Interviewer: How does a helical binder cover an exposed patch of aromatic side chains while satisfying the hydroxyls and positive charges around it? That is the problem posed by this site on a Bacteroidota protein, the GTPase Der C-terminal KH-domain-like domain-containing protein.

The target sequence is: MKAVTGEVPTSELNTVILKAIESYHPPVVRGHPVKIKFVTQLPTATPSFAFFCNFPDDIKTPYRNYLENQLRSKFPLSGVPVRIYFRQK

The starting minibinder, of 88 residues, is: GGELDDEFTEDLIEIMENMSEVVEDLAKEVPLSPEIRREYRRAKKLKREFKRELKKGSSKKILRRLINKLIRAFNKVLVKIVFELDNQ

Predicted structure:
Amino acid sequence: MKAVTGEVPTSELNTVILKAIESYHPPVVRGHPVKIKFVTQLPTATPSFAFFCNFPDDIKTPYRNYLENQLRSKFPLSGVPVRIYFRQK
Amino acid sequence: GGELDDEFTEDLIEIMENMSEVVEDLAKEVPLSPEIRREYRRAKKLKREFKRELKKGSSKKILRRLINKLIRAFNKVLVKIVFELDNQ
């Protein structure tokens, strides 16, 4: 990993997230599967990660926390507040 | 063994296709500055190159290098659009 504080290479970020999703898929809500298509990091002072997905409102707090924990376990985000966004696309 | 090269490459191809689709949709929704439009054209040209190399059956090493470059290119366009939208 070659990430500078607060910035992560996009391919590596997506690889981590794909493995996290493969290990634990988003729970099905309201009878339709949630698909997280990819993640990107926004160039902000607070590390901010935008997850593009089909049904962002169906991603509930426990799963959001799972994704945050996966990011923190793989990247140097210790002691740093992070923002996580779910955007519909 | 090591990395799952074939599965990993196909996963990255899917990510690239999803990113390019989102960028395309955003480009229809907002006017793009000349700089962003130029970067988007470069990303699309690189996508055509990747597709040609894939069709030729180029080595996994070449394809992986190109797909990483392509993901970076589309991500650059995407971030610029989203950042401007979020700060407007």

Designer: The binder presents its first and third helices to the site. Every structure and outcome here is a prediction, untested by experiment.

Interviewer: Binder Asn75 hydrogen-bonds to target Thr10 and Thr40, while binder Lys47 and Ile81 make no lasting contact. If we make Lys47Thr/Asn75Asp/Ile81Val, do we lose affinity?

Designer: Yes, predicted affinity falls sharply, and no reliable pose emerges. Aspartate lacks the amide's hydrogen-bond donor and may bury a charge, though the trial doesn't isolate it.

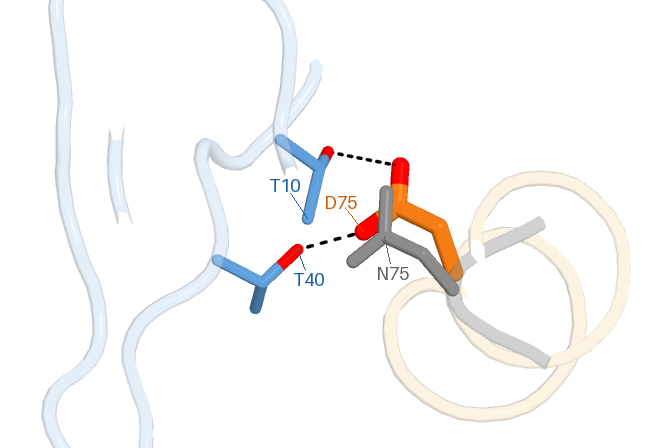
Asn75Asp beside target Thr10 and Thr40, with the old side chain gray, the new one orange and target residues blue. In every panel, a dashed line is a polar contact in that particular model; some don't hold up in repeat predictions, and the text doesn't count them.

Interviewer: Binder Asp11 touches target Leu18. Binder Asn18 hydrogen-bonds to the backbone of target Lys37 and rests against Lys37 and Phe38. Would Asp11Glu/Asn18Ser bind better or worse than the running best?

Designer: Worse; predicted binding drops. Serine still touches target Phe38 but loses the backbone bond, and the longer glutamate approaches target Glu22, where repulsion may add to the cost.

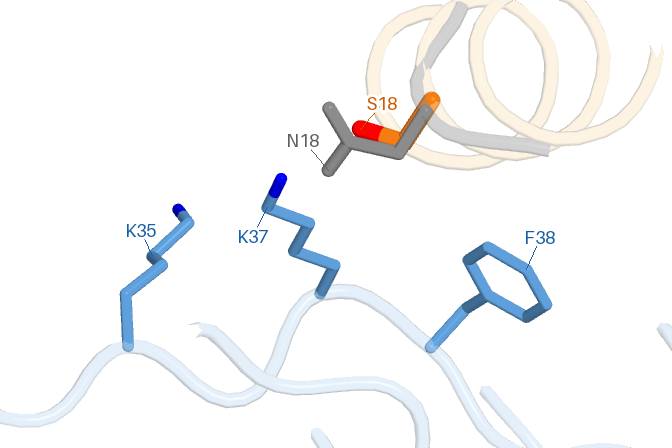
Asn18Ser with target Lys35, Lys37 and Phe38.

Interviewer: Binder Asp25 grazes target Lys89, Leu78 covers target Phe38, Thr40 and Phe52, and Asp86 pairs with target Arg87. Good or bad for binding: Asp25Gly/Leu78Gly/Asp86Glu?

Designer: Very bad, in the prediction. Glutamate keeps the salt bridge, but Gly78 loses the leucine's contacts. That probably leaves a hollow over the target's strands, and both glycines may loosen their helices.

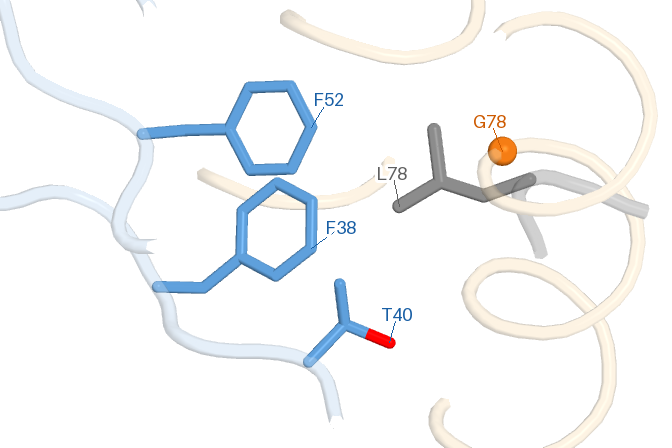
Leu78Gly with target Phe38, Thr40 and Phe52.

Interviewer: Binder Met19 lies against target Phe38, and Phe83 against target Pro43. Which direction does affinity move with Met19Gln/Phe83Leu?

Designer: Nowhere much, as modelled, so neither is kept. Both replacements reach the same partners. Binder Glu7 and Asp11 gain salt bridges to target Lys19, perhaps offsetting packing lost elsewhere.

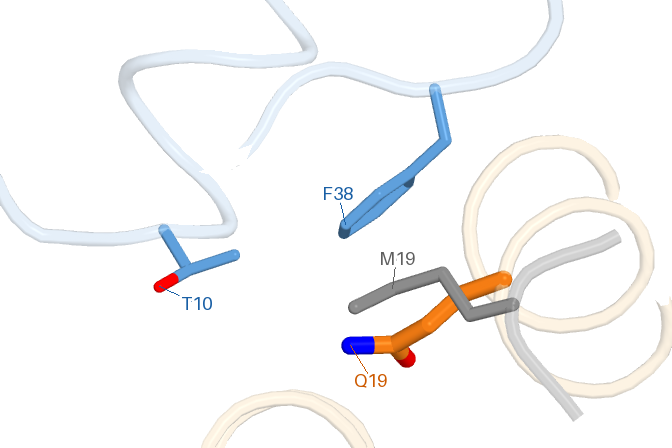
Met19Gln with target Thr10 and Phe38.

Interviewer: Binder Glu14 pairs with target Lys35, Asn18 holds the target backbone, and Val22 meets target Phe38, Phe52 and Lys89. Does the Glu14Pro/Asn18Ala/Val22Lys variant lose affinity?

Designer: Yes, much of the predicted affinity is lost, and its placement is uncertain. Any of them could be responsible: proline disrupts helices, alanine's side chain cannot hydrogen-bond, and lysine brings positive charge near target Lys89.

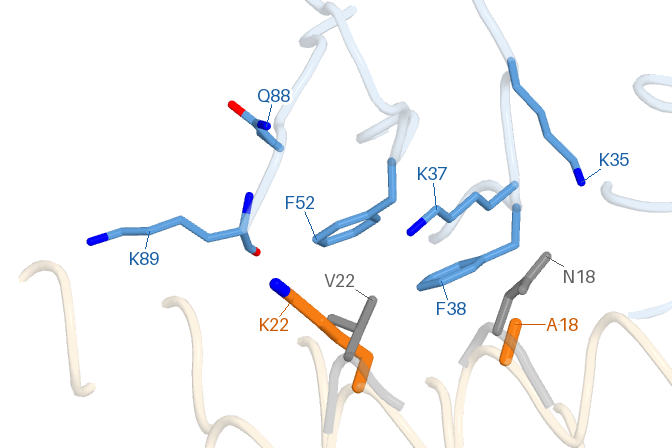
Val22Lys and Asn18Ala with target Lys35, Lys37, Phe38, Phe52, Gln88 and Lys89.

Interviewer: Binder Lys55 has no regular partner, whereas Asp86 bridges to target Arg87. Does Lys55Arg/Asp86Leu compromise recognition?

Designer: Yes, predicted recognition is badly compromised. Arg55 stays out of the interface, and Leu86 only brushes target Arg87, which points to the lost charge pair. Target Lys89 also switches from binder Glu29 to Asp25.

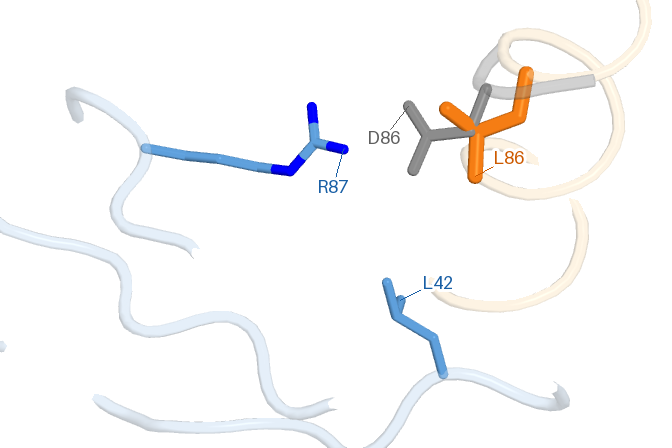
Asp86Leu with target Leu42 and Arg87.

Interviewer: Binder Ile15 sits against target Asn14 and Leu18, and Met19 against target Phe38. If we make Ile15Ala/Met19Ser, do we lose affinity?

Designer: Yes, computed affinity falls steeply, with no trustworthy complex. Shrinking side chains on successive turns probably strips away much of the first helix's hydrophobic face.

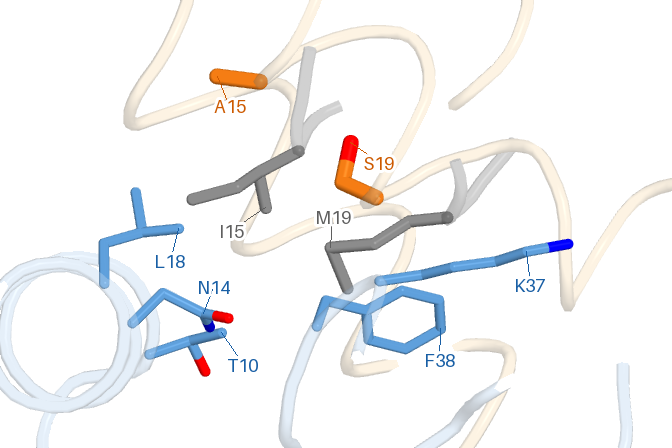
Ile15Ala/Met19Ser overlaid on the earlier design's pose, with target Thr10, Asn14, Leu18, Lys37 and Phe38.

Interviewer: I'm deciding whether to order Phe8Ala/Asn75Ile. Binder Phe8 touches target Thr15, and Asn75 bonds to target Thr10 and Thr40. Does the variant bind better or worse?

Designer: Far worse by prediction, and the pose is unresolved. Isoleucine's side chain cannot hydrogen-bond to those threonines, a plausible cause, although losing the ring may contribute.

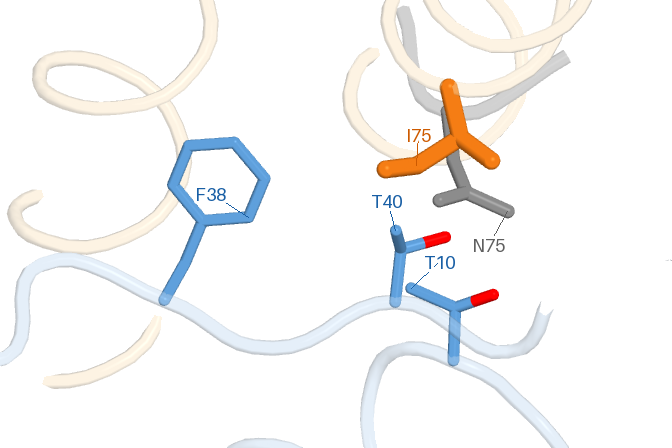
Asn75Ile with target Thr10, Phe38 and Thr40.

Interviewer: Binder Met19 and Leu78 both touch target Phe38, and Glu29 pairs with target Lys89. Good or bad for binding: Met19Lys/Glu29Gly/Leu78Tyr?

Designer: Bad, by a wide computed margin, with no dependable pose. Lysine may put charge against the aromatic patch and tyrosine may crowd it, while glycine gives up a salt bridge.

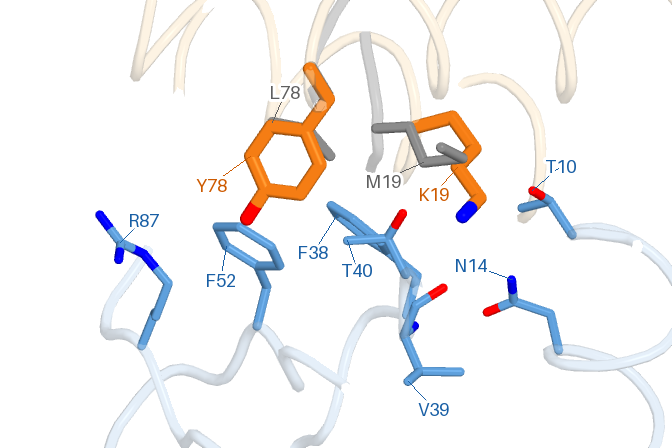
Leu78Tyr and Met19Lys overlaid on the earlier design's pose, with target Thr10, Asn14, Phe38, Val39, Thr40, Phe52 and Arg87.

Interviewer: Binder Asn18 bonds to the backbone of target Lys37, and Asp86 pairs with target Arg87. Which direction does affinity move with Asn18Asp/Asp86Met?

Designer: Downward, in the model. Asp18 keeps the packing but loses the bond, suggesting that shape alone isn't enough. Met86 also forfeits the salt bridge and merely skims target Leu42.

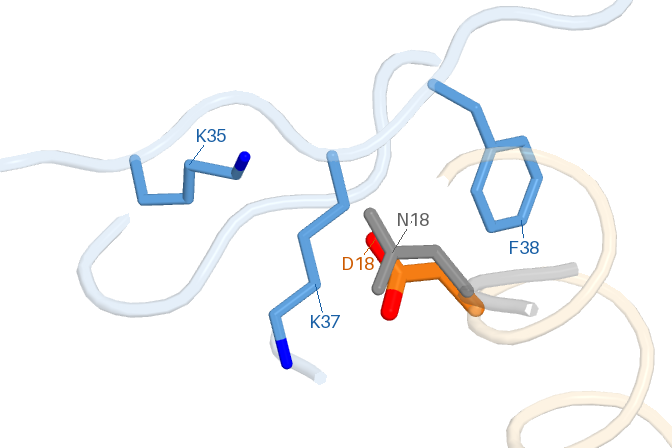
Asn18Asp with target Lys35, Lys37 and Phe38.

Interviewer: Binder Asn18 nestles against target Lys37 and Phe38, and Ile71 against target Thr10. Does the Asn18Tyr/Ile71Asn variant lose affinity?

Designer: Yes, a large loss is expected, and the binder can't be placed reliably. Tyrosine is probably too bulky to reproduce the backbone bond, and Asn71 offers less nonpolar surface.

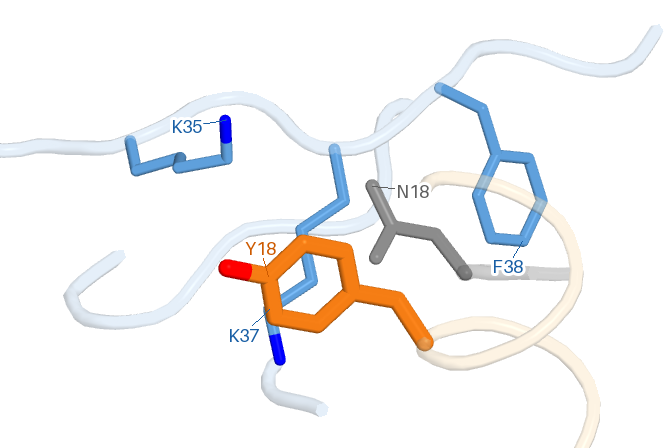
Asn18Tyr overlaid on the earlier design's pose, with target Lys35, Lys37 and Phe38.

Interviewer: Binder Asp11 touches target Leu18, Asn68 hydrogen-bonds to target Ser11, and Asp86 pairs with target Arg87. Does Asp11Glu/Asn68Phe/Asp86Glu compromise recognition?

Designer: Yes, modelled recognition suffers. Both glutamates retain their partners, but Phe68 touches the serine without bonding. Binder Glu29 also loses its salt bridge, and Leu78 its contact with target Thr40, so the cost may be shared.

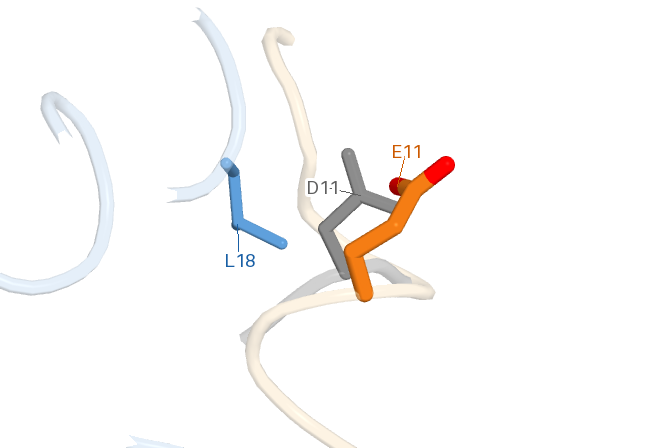
Asp11Glu with target Leu18.

Interviewer: Binder Phe8 rests on target Thr15, and Glu14 pairs with target Lys35. If we make Phe8Asp/Glu14Ile, do we lose affinity?

Designer: No, we gain predicted affinity, and this becomes the running best. Asp8 forms a salt bridge with target Lys19, while Ile14 has no lasting partner. Binder Leu12 now reaches target Ser11, and Ile15 reaches target Phe38. The first helix may sit more snugly, but neither substitution can be credited alone.

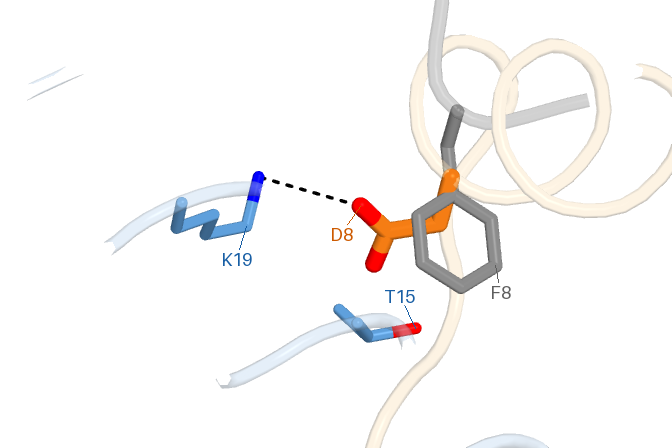
Phe8Asp with target Thr15 and Lys19.

Interviewer: In that design, binder Asn18 still bonds to target Lys37, and Asn75 to target Thr10 and Thr40. Would Asn18Leu/Asn75Asp bind better or worse than the running best?

Designer: Much worse; predicted binding drops and no credible pose remains. The replacements are close to asparagine in size, so the missing amide donors are a likely explanation.

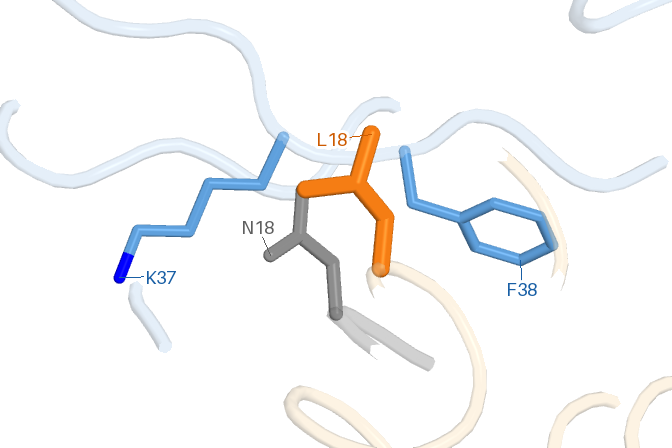
Asn18Leu with target Lys37 and Phe38.

Interviewer: Binder Gly1 has no stable contact, Glu29 pairs with target Lys89, and Asp86 with target Arg87. Good or bad for binding: Gly1His/Glu29Asn/Asp86Tyr?

Designer: Very bad, as computed. His1 and Asn29 find no partner. Tyr86 leans on target Arg87 and hydrogen-bonds to it, and binder Asp25 takes over target Lys89, but apparently these don't make up for the original charge pairs.

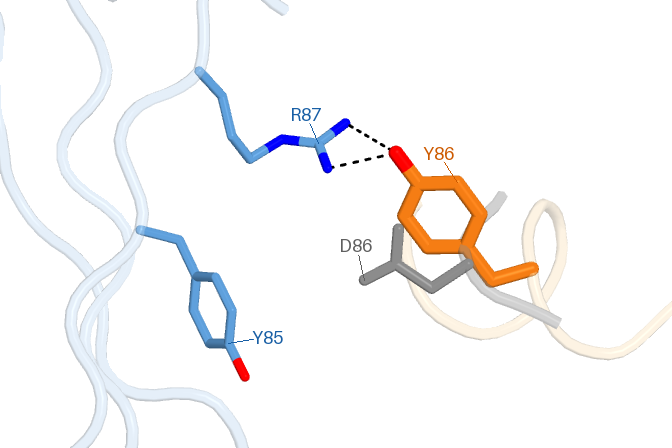
Asp86Tyr with target Tyr85 and Arg87.

Interviewer: Binder Gly1 is again unengaged, Glu29 bridges to target Lys89, and Val79 touches target Pro43. Which direction does affinity move with Gly1Asn/Glu29Phe/Val79Ala?

Designer: Steeply downward in the prediction, leaving the geometry in doubt. Removing a charge pair while trimming the contact with the proline could explain it.

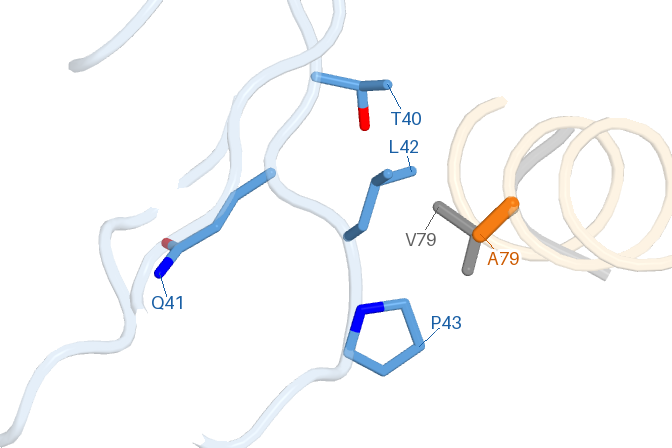
Val79Ala with target Thr40, Gln41, Leu42 and Pro43.

Interviewer: Binder Asp11 touches target Leu18 near target Glu22, Asn18 holds the target backbone, and Val22 meets target Phe38, Phe52 and Lys89. Does the Asp11Gln/Asn18Gln/Val22Gln variant lose affinity?

Designer: Yes, the predicted loss is large, with no settled pose. Any relief of repulsion seems outweighed: Gln18 may overshoot the backbone, and Gln22 may be too long and polar for the aromatic patch.

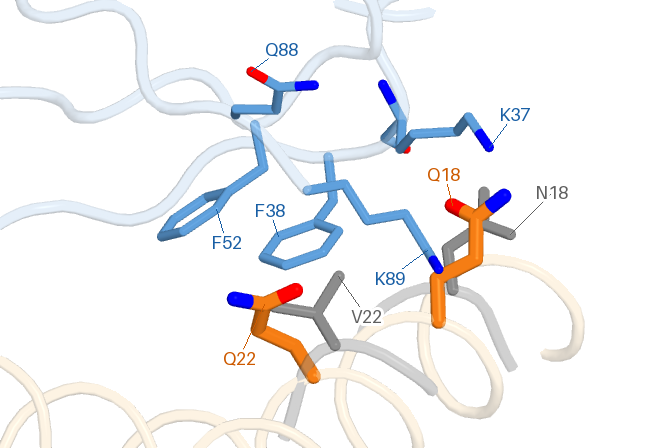
Val22Gln and Asn18Gln with target Lys37, Phe38, Phe52, Gln88 and Lys89.

Interviewer: Binder Val22 has those same partners, while Arg72 and, in this running best, Phe83 lack persistent contacts. Does Val22Thr/Arg72Glu/Phe83Met compromise recognition?

Designer: No, predicted recognition improves, and all three are carried forward. Thr22, branched like valine, stays on target Phe38 and Phe52. Glu72 hydrogen-bonds to both the backbone and side chain of target Thr10, and Met83 settles against target Leu42 and Pro43. Together these probably outweigh binder Leu78 losing touch with target Phe52.

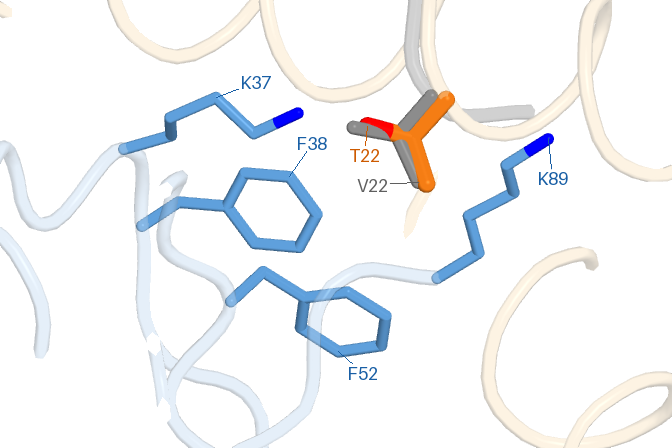
Val22Thr with target Lys37, Phe38, Phe52 and Lys89.

Interviewer: Binder Asp11 touches target Leu18, and Leu26 lies along target Lys89. If we make Asp11Met/Leu26Asp, do we lose affinity?

Designer: Yes, expected affinity falls a long way. Met11 touches target Thr15 and Leu18, but Asp26 fails to pair with the lysine. Binder Ile15 slips off target Phe38, and Thr22 off target Phe52, so lost packing may be the cause.

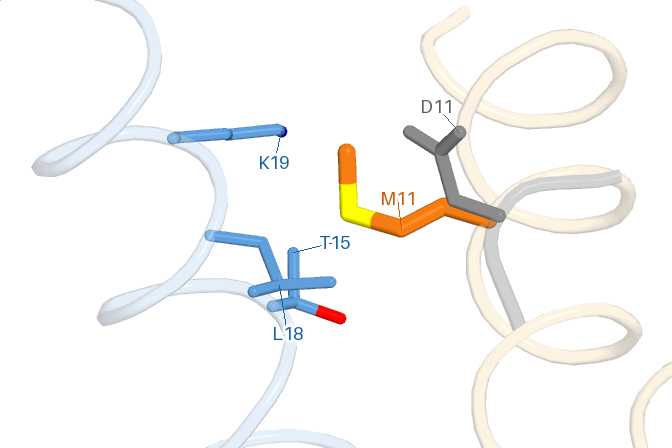
Asp11Met with target Thr15, Leu18 and Lys19.

Interviewer: Which design is best overall?

Designer: The one carrying Phe8Asp/Glu14Ile/Val22Thr/Arg72Glu/Phe83Met. It is predicted to bind far better than the start, with a confidently modelled interface.

Its sequence is: GGELDDEDTEDLIIIMENMSETVEDLAKEVPLSPEIRREYRRAKKLKREFKRELKKGSSKKILRRLINKLIEAFNKVLVKIVMELDNQ

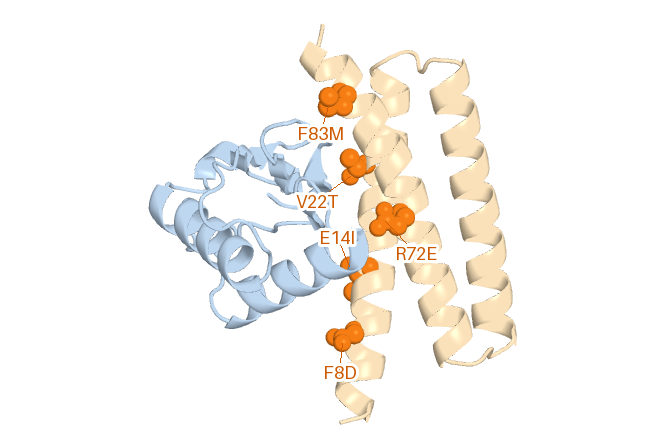
The whole final complex, with the target pale blue, the binder pale orange and side chains that differ from the start as orange spheres.

Interviewer: So what does this target want from a binder?

Designer: The predictions favor hydrophobic cover for target Phe38 from binder Ile15, Met19 and Leu78, with a small branched residue at binder position 22. Binder Val79 and Met83 extend that cover to target Pro43.

They also favor precisely placed polar groups: binder Asn18 for the backbone of target Lys37, Asn75 for target Thr10 and Thr40, Glu72 for target Thr10, and Asn68 for target Ser11. At the basic edge, they favor an acid at binder position 86 facing target Arg87, and binder Leu26 and Glu29 alongside target Lys89.

Since the substitutions come in groups, each position's role is an inference. Still, the predictions argue against replacing those asparagines, hollowing out or charging the hydrophobic core, or removing the acids that face target Arg87 and Lys89.